Notes on a nanobody against APE_0276a

The surface covered here is mostly helical, with a greasy centre formed by W56, L59, L76, L80 and A83 of the target. Y71 sits on a neighbouring loop, and charged residues (D57, E60, E73, K77, D79, K84) surround the patch. The target is the archaeal UPF0175 protein APE_0276a. All structures and all binding outcomes below were computed; none was measured.

Target: MAGIGSRRIVIEVPEGLRVPPGELEKRLRIELALRLYEKGIASLGQARKIAGLSKWDFLELLAREGIPLHYSEEELKEDLEVAKKLAEK

The binder is a nanobody, numbered sequentially along the chain shown.

Starting binder: EVQLVESGGGLVRAGGSLRLSCAASLRTSGFSIGIMGWFRQDPGKEREFVAAILTFGDITSYPDSVKGRFTISKDNARNAVYLQMNNLKPEDTAVYYCAVVASSSDDGTDYLYWGQGTQVTVSS

Backbone model:
């Protein structure tokens, strides 16, 4: 059952957060994604989707934020092989 | 979206060394390169994995056939990847292809891009 679809959650935040106008939702998505990933609650794939970023853009963001990457040689091989098979079909 | 330019191939005697280079250029905005690597191919065979490196991190991978002899490295400022090949053997003779996995920021779909290939020939 787990992993099908998405859940919508509504959170009220106080006015006056120090975020440029129009950037509140984007900022909250980024901060939430980074924290859930850092804590091991979200996988790389889950976190990048929360942030609204490609996997590779999210990896760059993690590097800039100094957050340790939970990514192995095995995952590198798998990601490369998947990309190769898709290109050949 | 991504154009790859390879260099560094040639003819070398067994035991020698070569350094391959590949520069990637992004033709459109909104693409991010995640993995860079090298494959090689003999005529009539599938491309064989040689080396890969994660763009943002220090993760690399090599098959046993080249481990300890080949070293992949990157220069993110130039979107470039390099393959240092040492102690070359006749079995390493092949066309070497640069490979890049990149994705669009719009949909996150991974795309694999290939270079044109560069010939490496190792003689006895």
């Amino acid at each position: 059952m787990a992993g099908i679809g998405s859940r919508r959650i509504v959170i009220e935040v106080p006015e006056g957060l120090r975020v440029p106008p129009g950037e509140l939702e984007k900022r909250l998505r980024i901060e939430l994604a980074l924290r859930l990933y850092e804590k091991g609650i979200a996988s790389l794939g889950q976190a990048r989707k929360i942030a609204g970023l490609s996997k590779w853009d999210f990896l760059e963001l993690l590097a800039r934020e100094g957050i340790p990457l939970h990514y192995s040689e095995e995952e590198l091989k798998e990601d490369l092989e998947v990309a190769k098979k898709l290109a050949e079909k | 979206e991504v154009q790859l330019v390879e260099s560094g191939g040639g003819l070398v005697r067994a035991g020698g060394s070569l350094r391959l280079s590949c520069a990637a250029s992004l033709r459109t905005s909104g693409f991010s390169i995640g993995i860079m690597g090298w494959f090689r191919q003999d005529p009539g065979k599938e491309r064989e994995f040689v080396a890969a490196i994660l763009t943002f991190g220090d993760i690399t991978s090599y098959p046993d056939s080249v481990k300890g002899r080949f070293t992949i490295s990157k220069d993110n400022a130039r979107n470039a990847v390099y393959l240092q090949m040492n102690n070359l053997k006749p079995e390493d003779t092949a066309v070497y292809y640069c490979a890049v996995v990149a994705s669009s920021s719009d949909d996150g779909t991974d795309y694999l891009y290939w270079g044109q290939g560069t010939q490496v020939t190792v003689s006895s």

In the starting model, binder residues I35 (CDR1), L54, F56 and I59 (CDR2) and V101 and L112 (CDR3) covered the greasy patch. Around them, S32 hydrogen-bonded to target D57, S61 to E73, S103 to S54 and D110 to W56. This design was the first parent.

1. The first variant carried I35M in CDR1 and A52P in CDR2. Affinity after I35M and A52P was predicted to stand below that of the parent. I35 had lain against target W56, L76 and D79; M35 kept all three and added L80. P52 kept A52's contact with L76 and also reached L80, while L54 gained W56 and L59. The contacts therefore do not explain the loss, and the two swaps cannot be separated. The parent stayed.

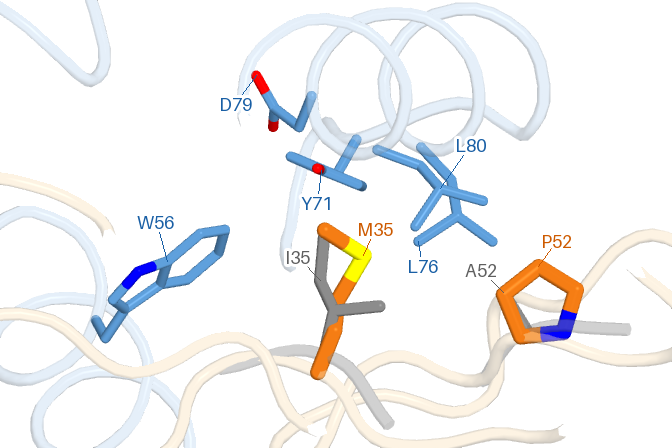
Close-up of I35M and A52P with target residues W56, Y71, L76, D79 and L80; old side chains are gray, new ones orange and the target's blue. Dashes in these pictures mark polar contacts in a single prediction; the text goes by what most predictions agree on, which may be fewer bonds.

2. The next variant paired I59V in CDR2 with G108S in CDR3. Entry note: the I59V, G108S variant was predicted to bind the target more tightly than the parent. V59 held the same neighbours as I59, namely target Y71, E73 and L76. G108 had only grazed R48 and S54, whereas S108 hydrogen-bonded to R48. A polar side chain where glycine has none may have helped, but the pair was not split. Both swaps were carried forward into the new parent.

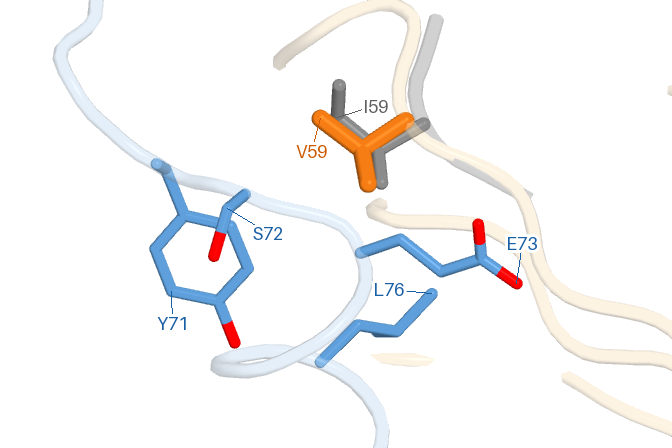
Close-up of I59V with target residues Y71, S72, E73 and L76.

3. F56V, in CDR2, was tried alone. If F56V is engineered into this binder, the target is predicted to find it an unchanged partner. F56 had rested against target L59 and E60; V56 kept both and added L69. A smaller nonpolar side chain apparently serves here about as well as an aromatic one. The parent kept F56.

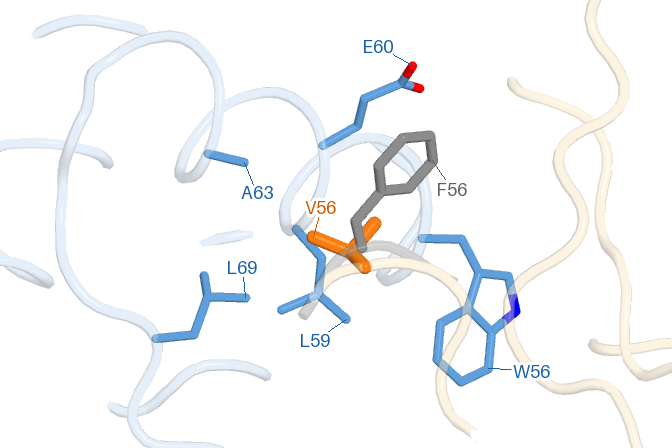
Close-up of F56V with target residues W56, L59, E60, A63 and L69.

4. This variant combined A52I in CDR2 with S108G in CDR3, the latter restoring the starting glycine. As far as binding the target goes, the pair was predicted to be strongly detrimental. In the parent, A52 touched target L76 and S108 hydrogen-bonded to R48. The variant's model was too uncertain to read contacts from. Isoleucine's extra bulk may have been unwelcome beside L76, but the loss of the serine is an equally open explanation. Neither swap was kept.

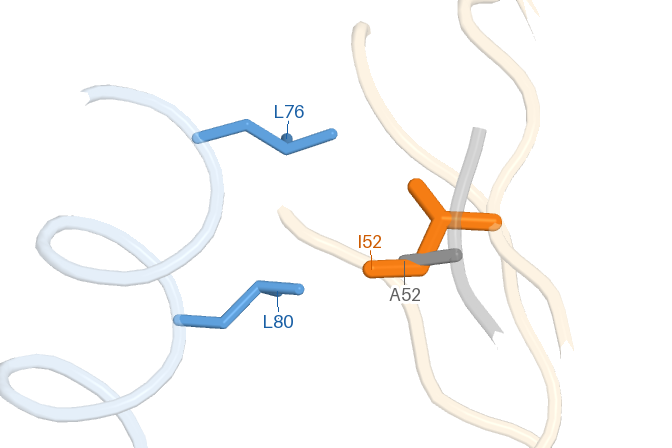
Close-up of A52I with target residues L76 and L80.

5. L54F, in CDR2, was a single swap. Affinity after L54F was predicted to stand below that of the parent. L54 had contacted target L59 and Y71; F54 held both and added W56 and L69. Nearby, F56 gained W56, while V59 exchanged Y71 for S72. The larger aromatic ring probably disturbed its neighbours, so wider contact did not mean a better fit. L54 stayed.

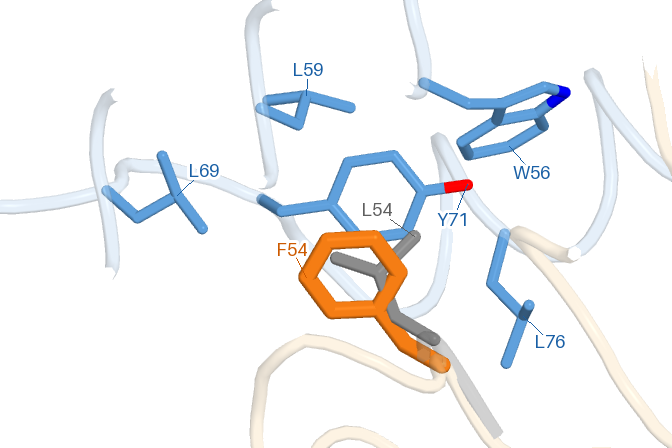
Close-up of L54F with target residues W56, L59, L69, Y71 and L76.

6. G34F in CDR1 came together with I53V in CDR2. Entry note: the G34F, I53V variant was predicted to bind the target far less tightly than the parent. G34 had only skimmed target W56, while F34 lay against D79. Residue 53 touched L76 lightly before and after. Elsewhere S32 lost its hydrogen bond to D57, I35 lost W56, and F56 traded E60 for L69. The bulk of F34 may have pushed neighbours aside, though the swaps were not tested apart. The parent was unchanged.

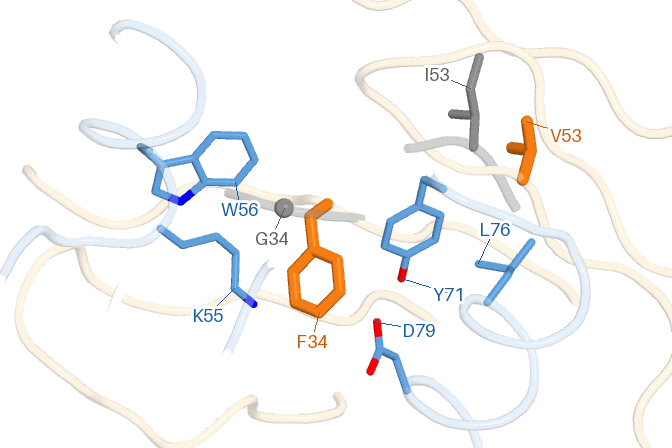
Close-up of G34F and I53V with target residues K55, W56, Y71, L76 and D79.

7. D110S, in CDR3, was tested alone. If D110S is engineered into this binder, the target is predicted to find it a tighter partner. D110 had hydrogen-bonded to target W56 and lain against it; S110 kept the hydrogen bond. V101 gained L80, Y111 gained L86, and L112 formed a backbone-to-backbone hydrogen bond with A83 while losing A87. W56 carries no charge, so the aspartate's negative charge was probably dispensable. D110S was carried forward, giving a new parent.

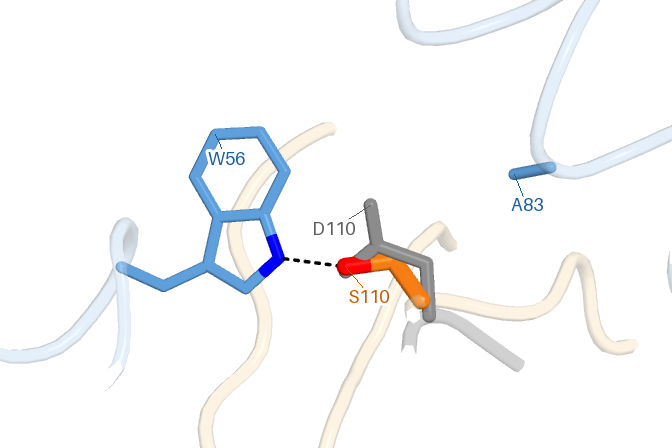
Close-up of D110S with target residues W56 and A83.

8. S61F in CDR2 was joined by S105D in CDR3. As far as binding the target goes, the pair was predicted to be strongly detrimental. S61 had hydrogen-bonded to target E73 and rested against it, and S105 had brushed S54 and D57. No reliable contacts could be assigned to the variant. Phenylalanine's side chain cannot replace the serine's hydrogen bond, which may account for part of the loss. Both serines stayed.

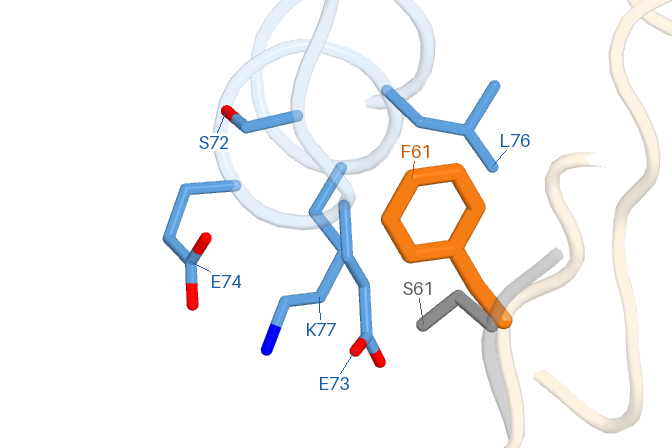
Close-up of S61F, laid onto the earlier design's pose, with target residues S72, E73, E74, L76 and K77.

9. I35V in CDR1 was paired with S105A in CDR3. Affinity after I35V and S105A was predicted to stand far below that of the parent. I35 had reached target W56, L76, D79 and L80; V35 kept only the first two. A105 retained a light touch on S54 but lost D57. L54 also lost L59 and L76, and Y111 lost L86. Valine's shorter side chain plausibly fills this spot less well, although S105A may have contributed. Neither swap was adopted.

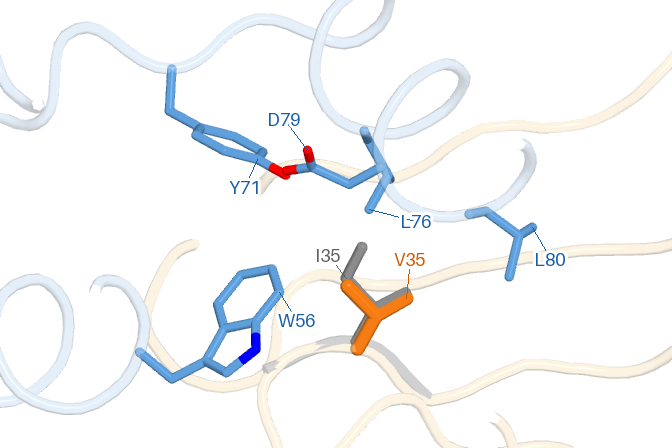
Close-up of I35V with target residues W56, Y71, L76, D79 and L80.

10. Two CDR2 swaps, L54F and S61V, were made together. Entry note: the L54F, S61V variant was predicted to bind the target far less tightly than the parent. F54 kept target L59 and Y71 and gained L69, but lost L76. V61 touched E73, L76 and K77 without the hydrogen bond S61 had made to E73. I35 lost L80, F39 lost K84 and V59 lost Y71. Replacing a polar side chain with a nonpolar one beside E73 may have been costly, but the shares of the two swaps are unknown. The parent remained.

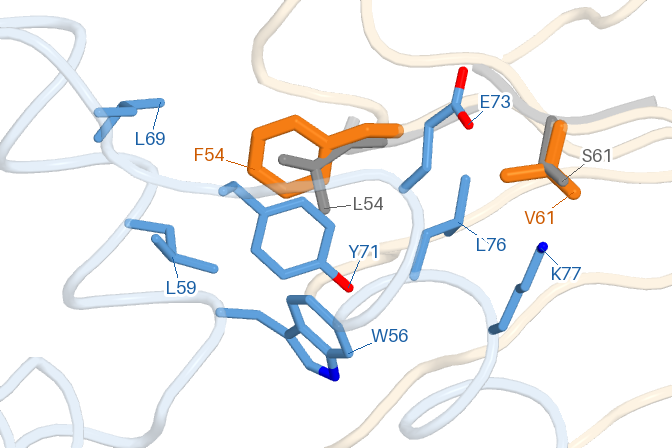
Close-up of L54F and S61V with target residues W56, L59, L69, Y71, E73, L76 and K77.

11. I35R in CDR1 was combined with L54V in CDR2. If I35R and L54V are engineered into this binder, the target is predicted to find it a far looser partner. I35 had been set against target W56, L76, D79 and L80, and L54 against L59, Y71 and L76. The variant's own contacts could not be placed with confidence. A charged arginine probably suits this largely nonpolar spot poorly, even with D79 nearby. Both original residues stayed.

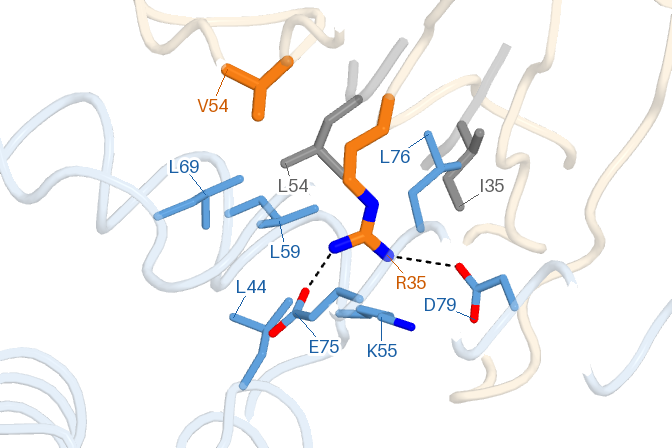
Close-up of I35R and L54V with target residues L44, K55, L59, L69, E75, L76 and D79.

12. S61N, in CDR2, was tested alone. As far as binding the target goes, S61N was predicted to be detrimental. S61 had hydrogen-bonded to target E73 and lain against it; N61 hydrogen-bonded to the backbone of E73 instead. F49 gained K77, but Y111 lost L86 and L112 lost its backbone hydrogen bond with A83. Asparagine is polar too, so its larger size may be what fits less well. S61 was retained.

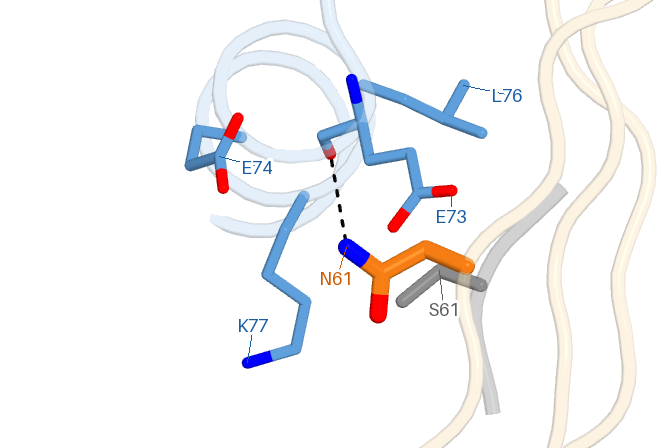
Close-up of S61N with target residues E73, E74, L76 and K77.

13. I33L in CDR1 was made with F56L in CDR2. Affinity after I33L and F56L was predicted to stand below that of the parent. I33's slight contact with target W56 disappeared, while L56 kept F56's neighbours, L59 and E60. S103 gained a hydrogen bond to S54 and S108 one to R48, but L54 lost L76 and L112 lost its backbone hydrogen bond with A83. These mixed changes do not settle the cause. The parent was kept.

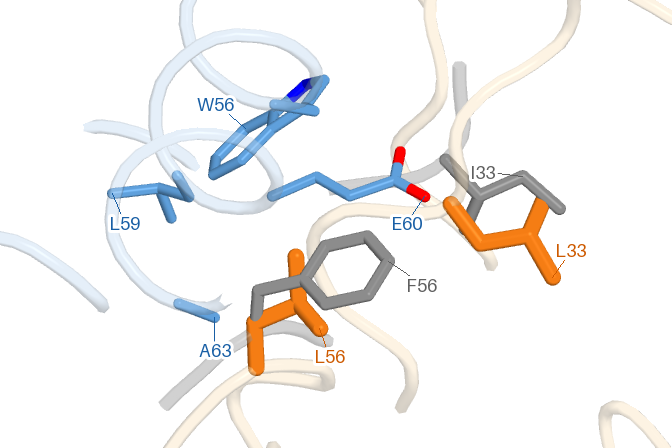
Close-up of F56L and I33L with target residues W56, L59, E60 and A63.

14. Y111I, in CDR3, was a single swap. Entry note: the Y111I variant was predicted to bind the target about as tightly as the parent. Y111 and I111 both rested against target L86. Contact with leucine seems to need a nonpolar surface here rather than an aromatic ring. The parent kept Y111.

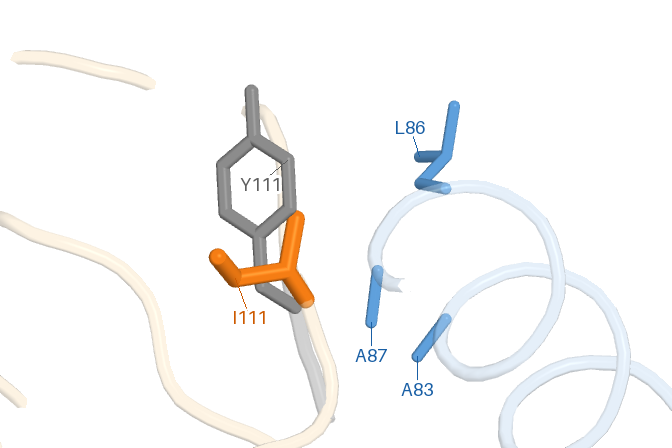
Close-up of Y111I with target residues A83, L86 and A87.

15. G34R, in CDR1, was tested alone. If G34R is engineered into this binder, the target is predicted to find it a looser partner. G34 had barely met target W56; R34 lay against W56 and formed salt bridges with D57 and E60. F56 gained W56 and L69, and S61 gained L76. However, S32 lost its hydrogen bond to D57, and L54 lost L59 and L76. The large side chain's favourable charges apparently did not repay that disruption. G34 stayed.

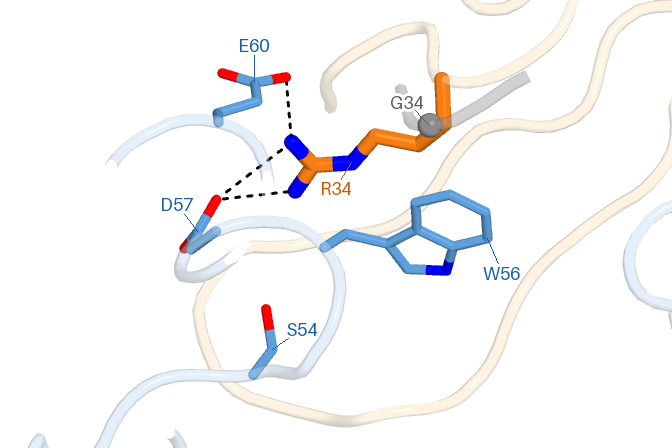
Close-up of G34R with target residues S54, W56, D57 and E60.

16. L54F in CDR2 was paired with S103N in CDR3. As far as binding the target goes, the pair was predicted to be strongly detrimental. F54 again gained target L69 and lost L76, keeping L59 and Y71. S103 had lightly touched S54 and W56; N103 hydrogen-bonded to W56 and lay against it. F56 gained W56, but V101 lost L80, Y111 lost L86 and L112 lost its backbone hydrogen bond with A83. The aromatic ring may again have fitted poorly, though S103N's share is unknown. The parent stood.

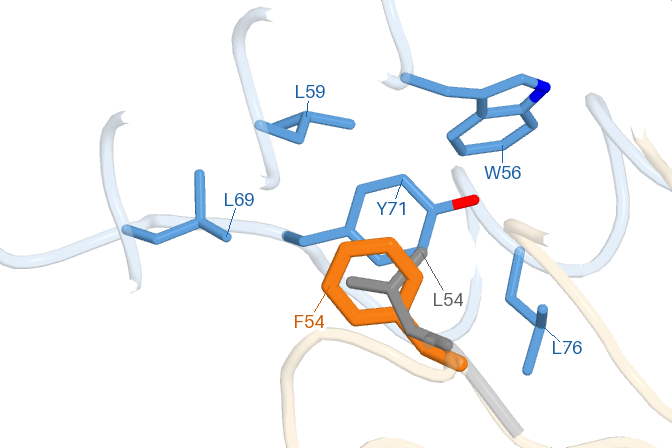
Close-up of L54F with target residues W56, L59, L69, Y71 and L76.

The overall best was the parent from the D110S swap, carrying I59V, G108S and D110S. It was predicted to bind far better than the starting design.

Final binder: EVQLVESGGGLVRAGGSLRLSCAASLRTSGFSIGIMGWFRQDPGKEREFVAAILTFGDVTSYPDSVKGRFTISKDNARNAVYLQMNNLKPEDTAVYYCAVVASSSDDSTSYLYWGQGTQVTVSS

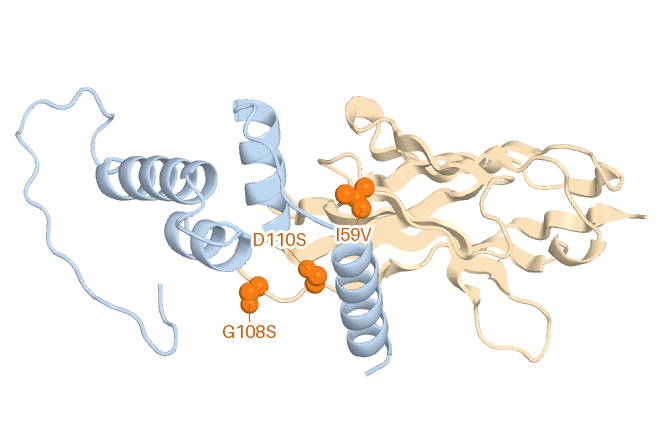
The whole final complex, with the target pale blue, the binder pale orange and the side chains that differ from the start shown as orange spheres.

For this target, the predictions favor a fitted nonpolar core with small polar residues around it. Binder I35 and L54 cover W56, L59, Y71, L76 and L80. L54F lost alone and in both pairs, so leucine is the safer choice there; methionine, valine and arginine at 35 all lost, but only in company. Position 56 needs a nonpolar side chain and accepted valine, while 111 accepted tyrosine or isoleucine against L86. Valine at 59 preserved its contacts within a winning pair.

At 61, serine beside E73 is favored: asparagine lost alone, and phenylalanine and valine lost in pairs. Serine at 110 keeps a hydrogen bond to W56 without aspartate's charge, the clearest single gain. Serine at 108 came with a gain, but its bond to R48 is not a confident contact in the final model, so its value is unsettled.

The predictions advise against bulk at 34, where arginine lost alone and phenylalanine lost in a pair. They also suggest caution at 52, where proline and isoleucine both lost in pairs. Above all, added contacts, even salt bridges, should not be counted as gains if they disturb neighbours that already fit.